# A helical minibinder against Spx

The target was the regulatory protein Spx from Lentilactobacillus, a member of a family of bacterial transcription regulators.

Target sequence: MKVNLLSTPSCTSCRKAKQWLIDHNVEFVERNIFANPLSEQELKQIFMLSEGGTDDVISTRSFVFDQCKDKMSSMTISQVISLLAIHPELIRRPILMDSKRIEFGFNEDEIRCFLPRVTRKCELEQMVREAL

Starting binder: GFYKMVLKFLRKIKKKEKSKYVISILSAAINLVKKMEKIMKKNPSEDNDLAMIIAQKLKQRFLRKIKKVMKEKPGSSDMKRFRFAKKIVTYLV

Backbone model:
């Protein structure tokens, strides 16, 4: 099962996430979302997997966000999705996802969900033993 | 088994704690581990997408809760225990 790495150029966290996937032998496909923008259907899947919705998906760092932040509070999810399809700079990067898991940004602990279950269980058992 | 070991460990730590914030987070973590045990027992291969989506969302809900508590608690010894509980839950699923 391949992980989708959604990234942009000149993104330090995206490079770190890519290197992490390489270092841990996790198969992945990288997509530059500026060159190959996400469709509304792909964005709907991202929101469906997300627990925090707009709090997880929206980047607050762009000029476009500053221009529309007041209007966003009154938008429906469908309206937000339409906006993100047109303005991918509003999407938080990187995104790592497959059919059942999604992670926003680079957090070295949280992205371990993409490792095999046996590996994750072994790491957790060791961590518990060391804390005793 | 695996989940019993994690539960025993979390309960042992909780019994020693006096901070209401740490106790609350450990109680939430214990409840999450119990829910994960039920989900994973029925889905040992992780191939069931819906079961894994539910498990991941429960994990993310807990992580969001602990991040809120960490922001409200100015530099304290509780931060080590919060980070540890967060890490256990993060690696669980």
């Amino acid at each position: 099962m391949k992980v989708n790495l959604l990234s942009t150029p000149s993104c330090t966290s995206c490079r770190k996430a890519k290197q992490w996937l390489i270092d841990h032998n996790v198969e992945f496909v990288e997509r530059n979302i500026f060159a190959n923008p996400l469709s509304e259907q792909e964005l709907k899947q991202i929101f469906m997997l997300s627990e925090g919705g707009t709090d997880d998906v929206i980047s607050t760092r762009s000029f476009v966000f500053d221009q529309c932040k007041d209007k966003m509070s009154s938008m429906t999810i469908s309206q937000v999705i339409s906006l993100l399809a047109i303005h991918p700079e509003l999407i938080r990067r990187p995104i790592l996802m497959d059919s059942k898991r999604i992670e926003f940004g680079f957090n070295e602990d949280e992205i371990r969900c993409f490792l095999p279950r046996v590996t994750r269980k072994c790491e957790l058992e060791q961590m518990v033993r060391e804390a005793l | 088994g695996f989940y019993k070991m994690v539960l025993k460990f979390l309960r042992k730590i909780k019994k020693k704690e006096k901070s209401k914030y740490v106790i609350s987070i450990l109680s939430a973590a214990i409840n999450l581990v119990k829910k994960m045990e039920k989900i994973m027992k029925k889905n040992p291969s992780e191939d069931n997408d819906l079961a894994m989506i539910i498990a991941q969302k429960l994990k993310q809900r807990f992580l969001r809760k602990i991040k809120k508590v960490m922001k409200e608690k100015p530099g304290s010894s509780d931060m080590k225990r919060f980070r540890f509980a967060k890490k256990i839950v993060t690696y669980l699923v």

The target's site included a basic patch (Lys100, Arg101, Arg117, Arg120, Lys121), an acidic stretch (Glu51, Asp56, Glu103, Asp109, Glu110) and a nonpolar helical face (Leu124, Met127, Val128, Ala131). The binder had four helices, with a loop around position 46. All structures and rankings here were predictions, with no experiment behind them.

Each round applied a pair of binder mutations to the best design so far and was compared with it, so neither mutation's effect was seen alone.

## The loop and the neighboring helices

Round 1 made Asn43→Gln and Ile53→Tyr. Asn43 had grazed target Arg117, while Ile53 had nestled against target Met48, Leu49 and Lys100. The design ranked far lower. Neither new residue held a steady contact, and the binder shifted, losing loop bonds to the basic patch. The tyrosine ring may have been too bulky for the space.

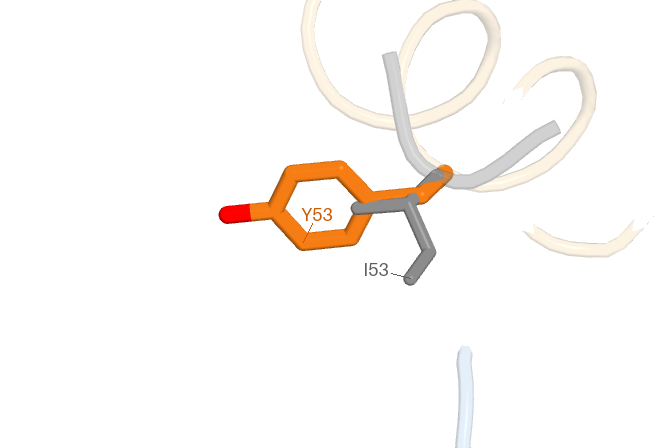
Ile53→Tyr, with the old binder laid onto the new pose and no target residue near enough to draw; close-ups show old side chains in gray, new ones in orange and target residues in blue. Only one of the repeated predictions is pictured each time, with dashes for its possible hydrogen bonds; the text counts only contacts that most of the models share.

In round 2, Met52→Ala and Ile88→Lys replaced side chains that had rested on target Lys100 and on target Leu124 and Met127, respectively. This pair ranked far lower, and the binder could not be placed reliably. Putting a charge against a nonpolar face was a plausible cause.

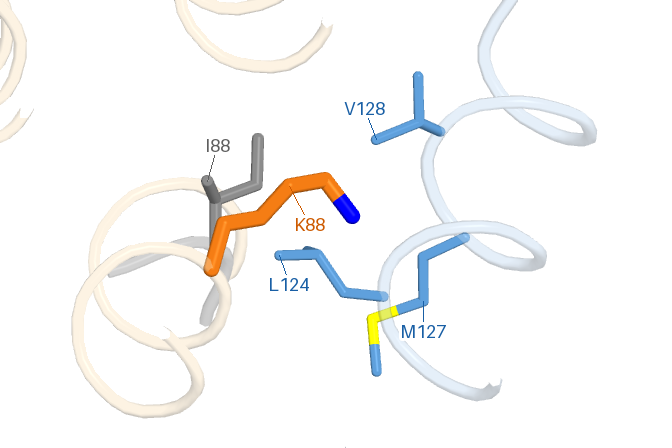
Ile88→Lys with target Leu124, Met127 and Val128.

Round 3 combined Glu46→Trp with Lys57→Glu. Glu46 had formed salt bridges with target Arg101, Arg117 and Arg120. Lys57 had hydrogen-bonded to the backbone of target Met48 and lain against Leu49 and Glu51. The result ranked far lower, with no dependable binding arrangement. Glutamate at 57 could not donate that hydrogen bond and may have repelled target Glu51.

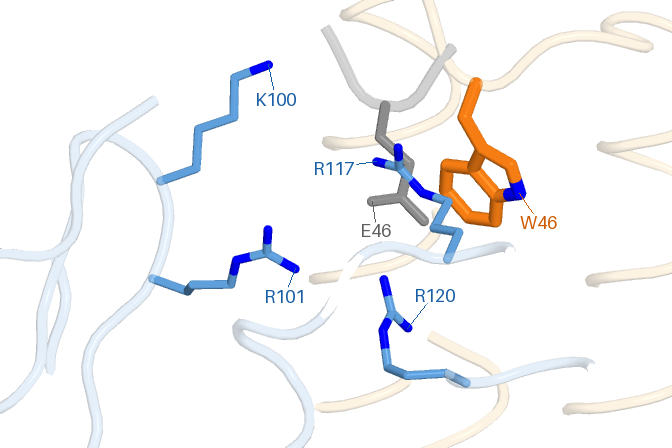
Glu46→Trp with target Lys100, Arg101, Arg117 and Arg120.

Round 4 paired Glu46→Val, at the same salt-bridging position, with Phe84→Leu, where the ring had touched target Ala131. It ranked far lower. The placement was again uncertain, leaving no contacts to explain the drop.

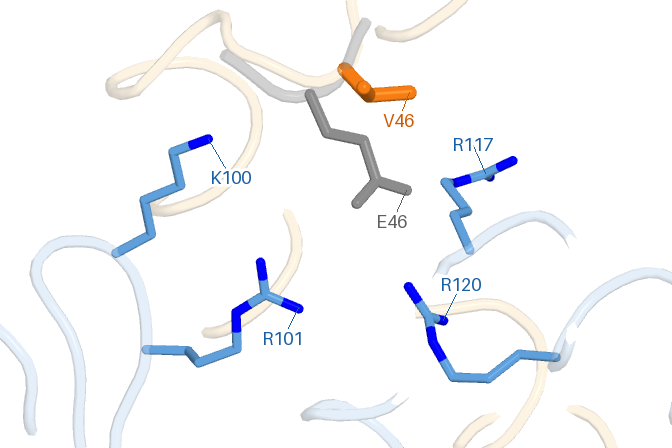
Glu46→Val with target Lys100, Arg101, Arg117 and Arg120.

Met52→His and Phe84→Met, in round 5, changed the residues lying against target Lys100 and Ala131. The variant ranked far lower. His52 only brushed target Lys100 and Arg101, Met84 found no lasting partner, and the binder moved. A flexible methionine may have been a poor substitute for the broad, rigid ring.

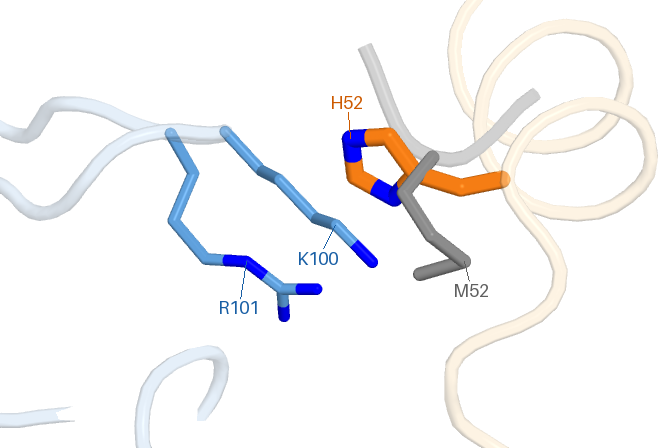
Met52→His with target Lys100 and Arg101.

Round 6 introduced Pro44→Gln and Glu46→Trp. The backbone of Pro44 had hydrogen-bonded to target Arg117, one of Glu46's salt-bridge partners. The design came out far lower in rank. Neither replacement stayed in touch with the target, suggesting that the loop had let go of the basic patch.

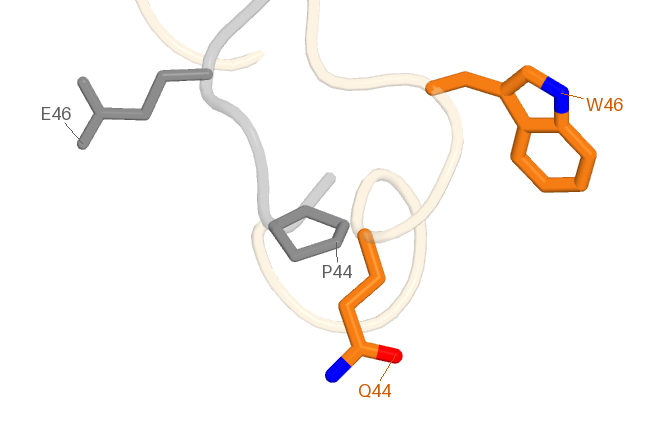
Glu46→Trp and Pro44→Gln, with the old binder laid onto the new pose and no target residue near enough to draw.

## Around target Arg117 and Glu110

Round 7 tried Tyr3→Trp and Met40→Asp. Tyr3 had skimmed target Arg117, and Met40 had leaned against it. The pair ranked far lower. Trp3 made only glancing contact, while Asp40 formed salt bridges with target Arg117 and Lys121. The loop's backbone bonds to target Arg117 and Lys100 were lost, so the new charge pairs may have come at the expense of existing interactions.

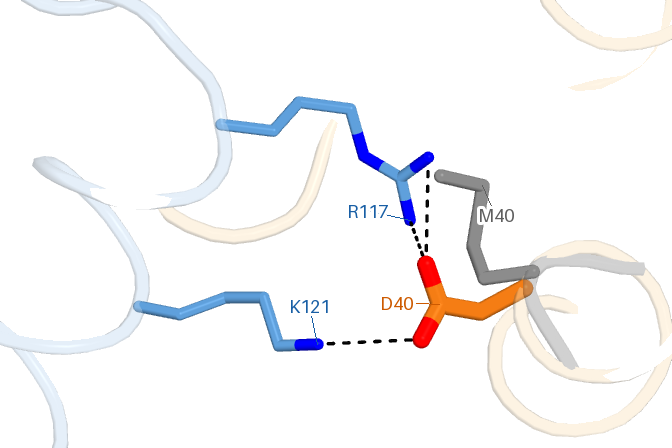
Met40→Asp with target Arg117 and Lys121, the old binder laid onto the new pose.

In round 8 came Asp47→Met, at a residue just reaching target Lys100, and Leu63→Arg, at one resting on target Glu110. The ranking was far lower. Met47 settled against target Arg117 and Arg63 paired with target Glu103 and Glu110, but binder Glu46 lost its bridge to target Arg101. The new contacts looked favorable and did not explain the result.

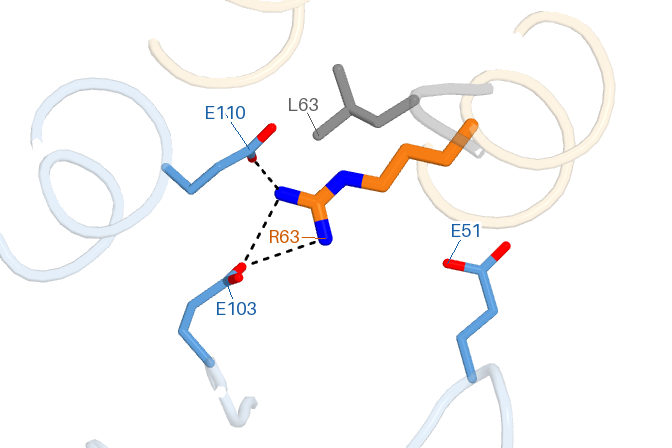
Leu63→Arg with target Glu51, Glu103 and Glu110.

Round 9 made Tyr3→His and Met52→Phe, changing a faint contact with target Arg117 and a closer one with target Lys100. It ranked lower. His3 had no steady partner, and Phe52 still lay against Lys100. The loop lost contacts with target Arg101 and Arg117, perhaps displaced by the stiffer ring.

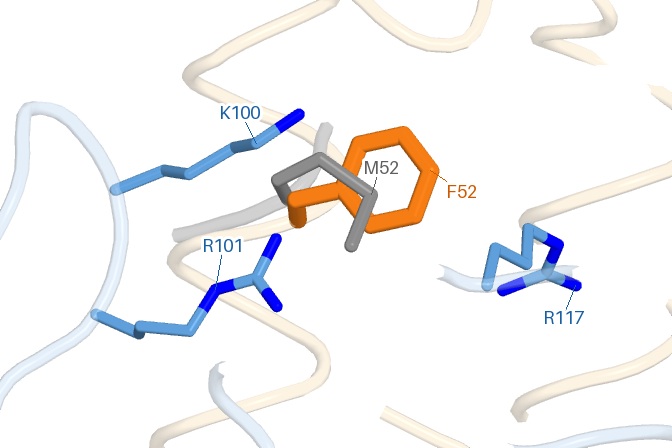
Met52→Phe with target Lys100, Arg101 and Arg117.

Round 10 brought Ile53→Met and Lys67→Arg. Ile53 had contacted target Met48, Leu49 and Lys100, and Lys67 had formed a salt bridge with target Glu110. The rank stayed about the same, and the starting design was retained. Met53 still met target Met48 and Leu49, and Arg67 kept the bridge. Methionine could probably adapt to a space that tyrosine could not.

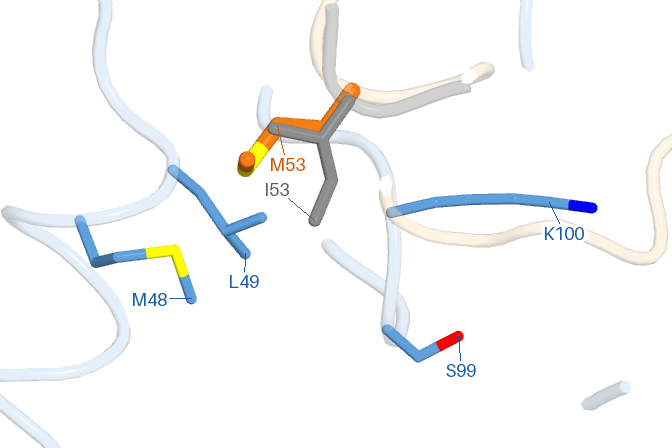
Ile53→Met with target Met48, Leu49, Ser99 and Lys100.

## The nonpolar face and the middle of the site

Round 11 combined Val6→Trp with Phe84→Met. Val6 had lightly touched target Leu124, and Phe84 had covered target Ala131. This design ranked far lower. Trp6 reached target Leu124 and Val128, but Met84 made no steady contact, and binder Met5 and Phe9 lost contacts. The large indole may have propped helix 1 away from the surface.

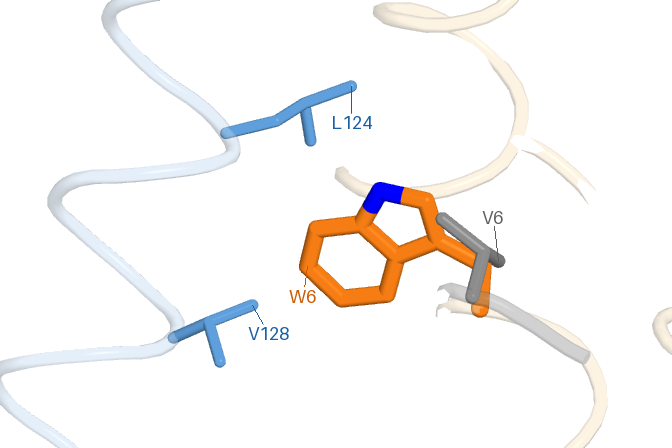
Val6→Trp with target Leu124 and Val128.

Round 12 combined Gln56→Asn with Lys87→Arg. Gln56 had lain along target Arg101, and Lys87 against target Asp109 and Met127. The design ranked higher and became the best design so far. Asn56 kept its contact and added a hydrogen bond to the backbone of target Ile102. Arg87 formed a salt bridge with target Asp109 and lay against Met127 and the like-charged Arg112. Nearby, binder Gln60 traded its bond to target Glu103 for bonds to the backbone of target Leu49 and Glu51. The shorter amide and the broad guanidinium group may both have fitted their partners better.

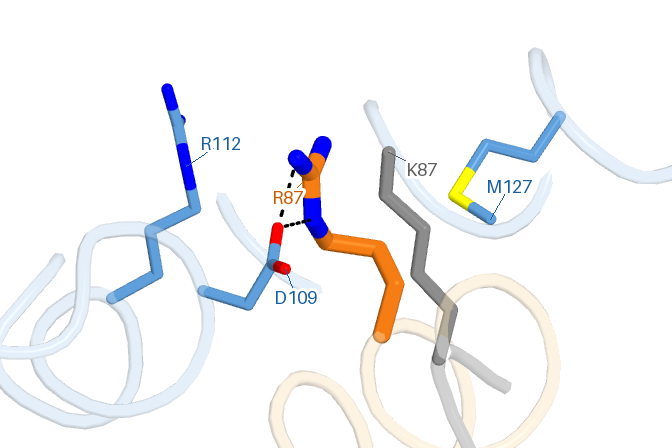
Lys87→Arg with target Asp109, Arg112 and Met127.

From this new base, round 13 made Lys12→Leu and Asn56→Asp. Lys12 had grazed target Leu132, and Asn56 had bonded to the backbone of target Ile102. The variant ranked far lower and had no trustworthy placement. Aspartate matches asparagine in size but lacks its hydrogen-bond donor, which the target backbone may have needed.

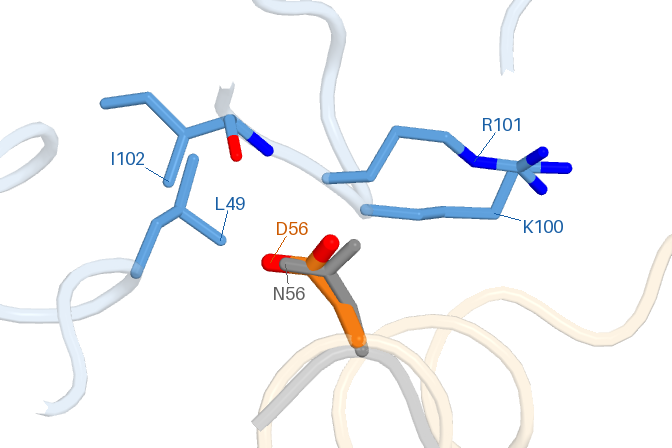
Asn56→Asp with target Leu49, Lys100, Arg101 and Ile102, the variant laid onto the earlier design's pose.

Round 14 tested Phe9→Leu and Arg64→Leu. Phe9 had covered target Val128, Ala131 and Leu132, and Arg64 had paired with target Asp56. The outcome was a far lower rank. Leu9 kept the same partners, whereas Leu64 only brushed target Gly52. The missing salt bridge was the more visible cost, though a smaller residue at 9 may also have mattered.

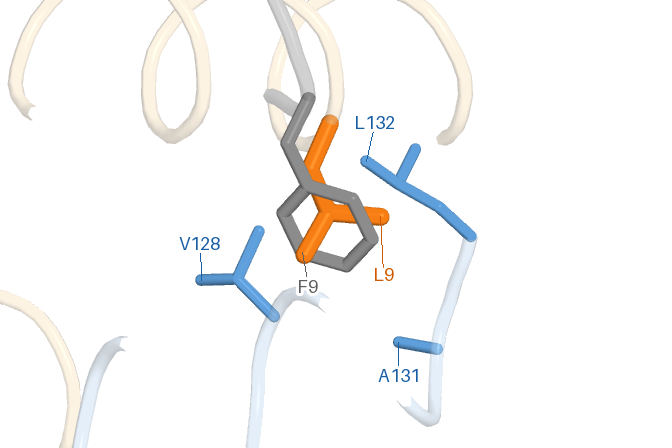
Phe9→Leu with target Val128, Ala131 and Leu132.

## The charged patches and the rim

Round 15 made Met40→Arg and Leu63→Ser. Met40 no longer had a steady target contact, and Leu63 rested on target Glu110. The pair ranked higher and was carried forward. Ser63 hydrogen-bonded to Glu110, plausibly suiting the carboxylate better than a nonpolar side chain. Arg40 sat near the like-charged target Arg117, which offered no obvious benefit. Binder Glu46 and Asp49 gained salt bridges to target Lys121 and Lys100, respectively.

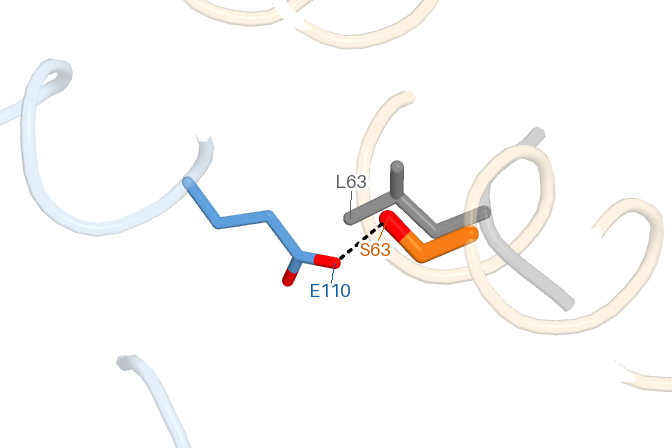
Leu63→Ser with target Glu110.

In round 16, the mutations were Glu46→Tyr and Met52→Gln. Glu46 had been paired with target Arg117 and Lys121, and Met52 had lain against target Lys100 and Arg101. The rank was essentially unchanged, and neither mutation was kept. Tyr46 merely grazed Arg117, while Gln52 stayed against Lys100. Glu46's salt bridges thus seemed dispensable in this design, despite the earlier drops when it was replaced.

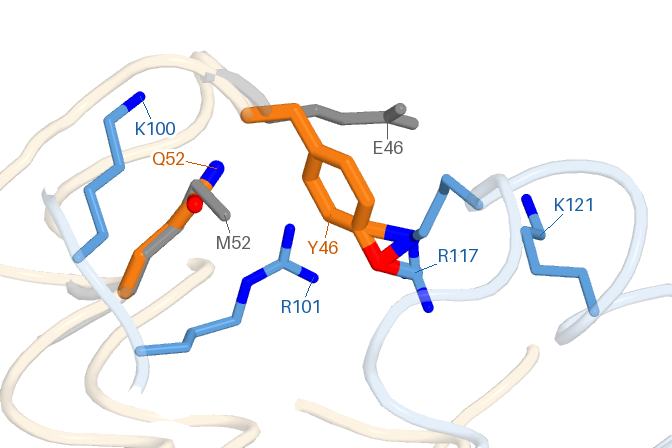
Met52→Gln and Glu46→Tyr with target Lys100, Arg101, Arg117 and Lys121.

Round 17 joined Arg40→Pro with Arg87→Lys. Arg40 had been near target Arg117, and Arg87 had engaged target Asp109, Arg112 and Met127. The design ranked far lower, and its position on the target was uncertain. Proline may have distorted helix 2, so the drop could not be pinned on the return to lysine.

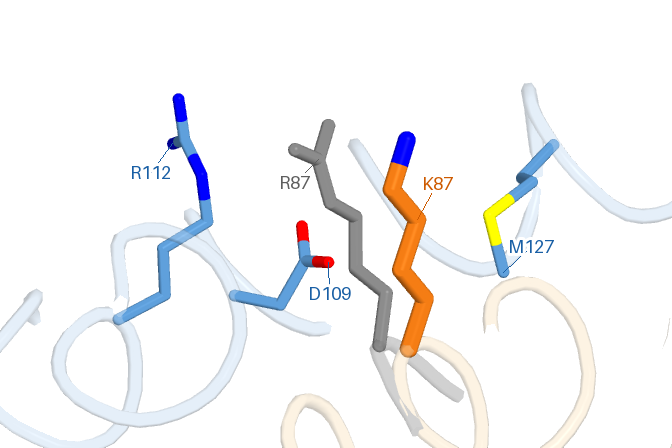
Arg87→Lys with target Asp109, Arg112 and Met127.

Round 18 made Phe9→Lys and Phe84→Glu. Phe9 had covered target Val128, Ala131 and Leu132, and Phe84 had rested on target Met127. This variant ranked far lower. Lys9 still reached Val128 and Leu132, and Glu84 touched Leu132, but binder Val6 lost target Leu124. Charged groups probably covered this nonpolar surface poorly.

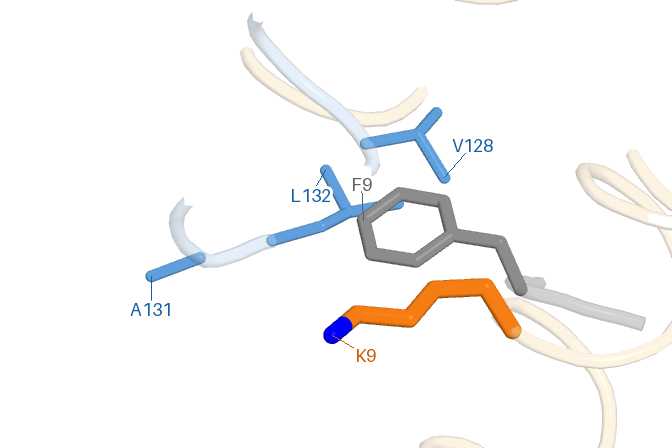
Phe9→Lys with target Val128, Ala131 and Leu132.

## The whole interface

The best design overall came from round 15 and carried Met40→Arg, Gln56→Asn, Leu63→Ser and Lys87→Arg. It ranked far higher than the start, with a confidently predicted interface.

Final binder: GFYKMVLKFLRKIKKKEKSKYVISILSAAINLVKKMEKIRKKNPSEDNDLAMIIANKLKQRFSRKIKKVMKEKPGSSDMKRFRFAKRIVTYLV

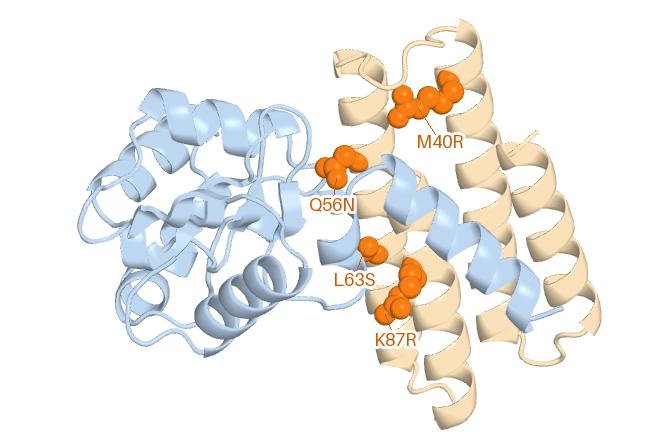
The final complex, with the target in pale blue, the binder in pale orange and the side chains that differ from the start as orange spheres.

Over the target's nonpolar face, the predictions favored hydrophobic side chains at binder positions 9, 84 and 88, supported by the unvaried Phe2, Tyr91 and Leu92. Every design that replaced Phe9 or Phe84 ranked far lower, although always with a second mutation.

Along binder helix 3, they favored a nonpolar, ring-free residue at 53, a flexible one at 52, and hydrogen-bonding groups at 56, 57 and 60 facing the target backbone. The acidic stretch was best met by a small hydroxyl at binder position 63 and positive charges at 59, 64 and 87. Binder Glu46 and Asp49 complemented the basic patch, though the need for Glu46 appeared to depend on the rest of the design.

The predictions argued against charges on the nonpolar face, added rings at binder positions 6, 52 and 53, acids at 56 and 57, and proline within helix 2. New salt bridges were no guarantee of a higher rank when existing contacts were lost along the way.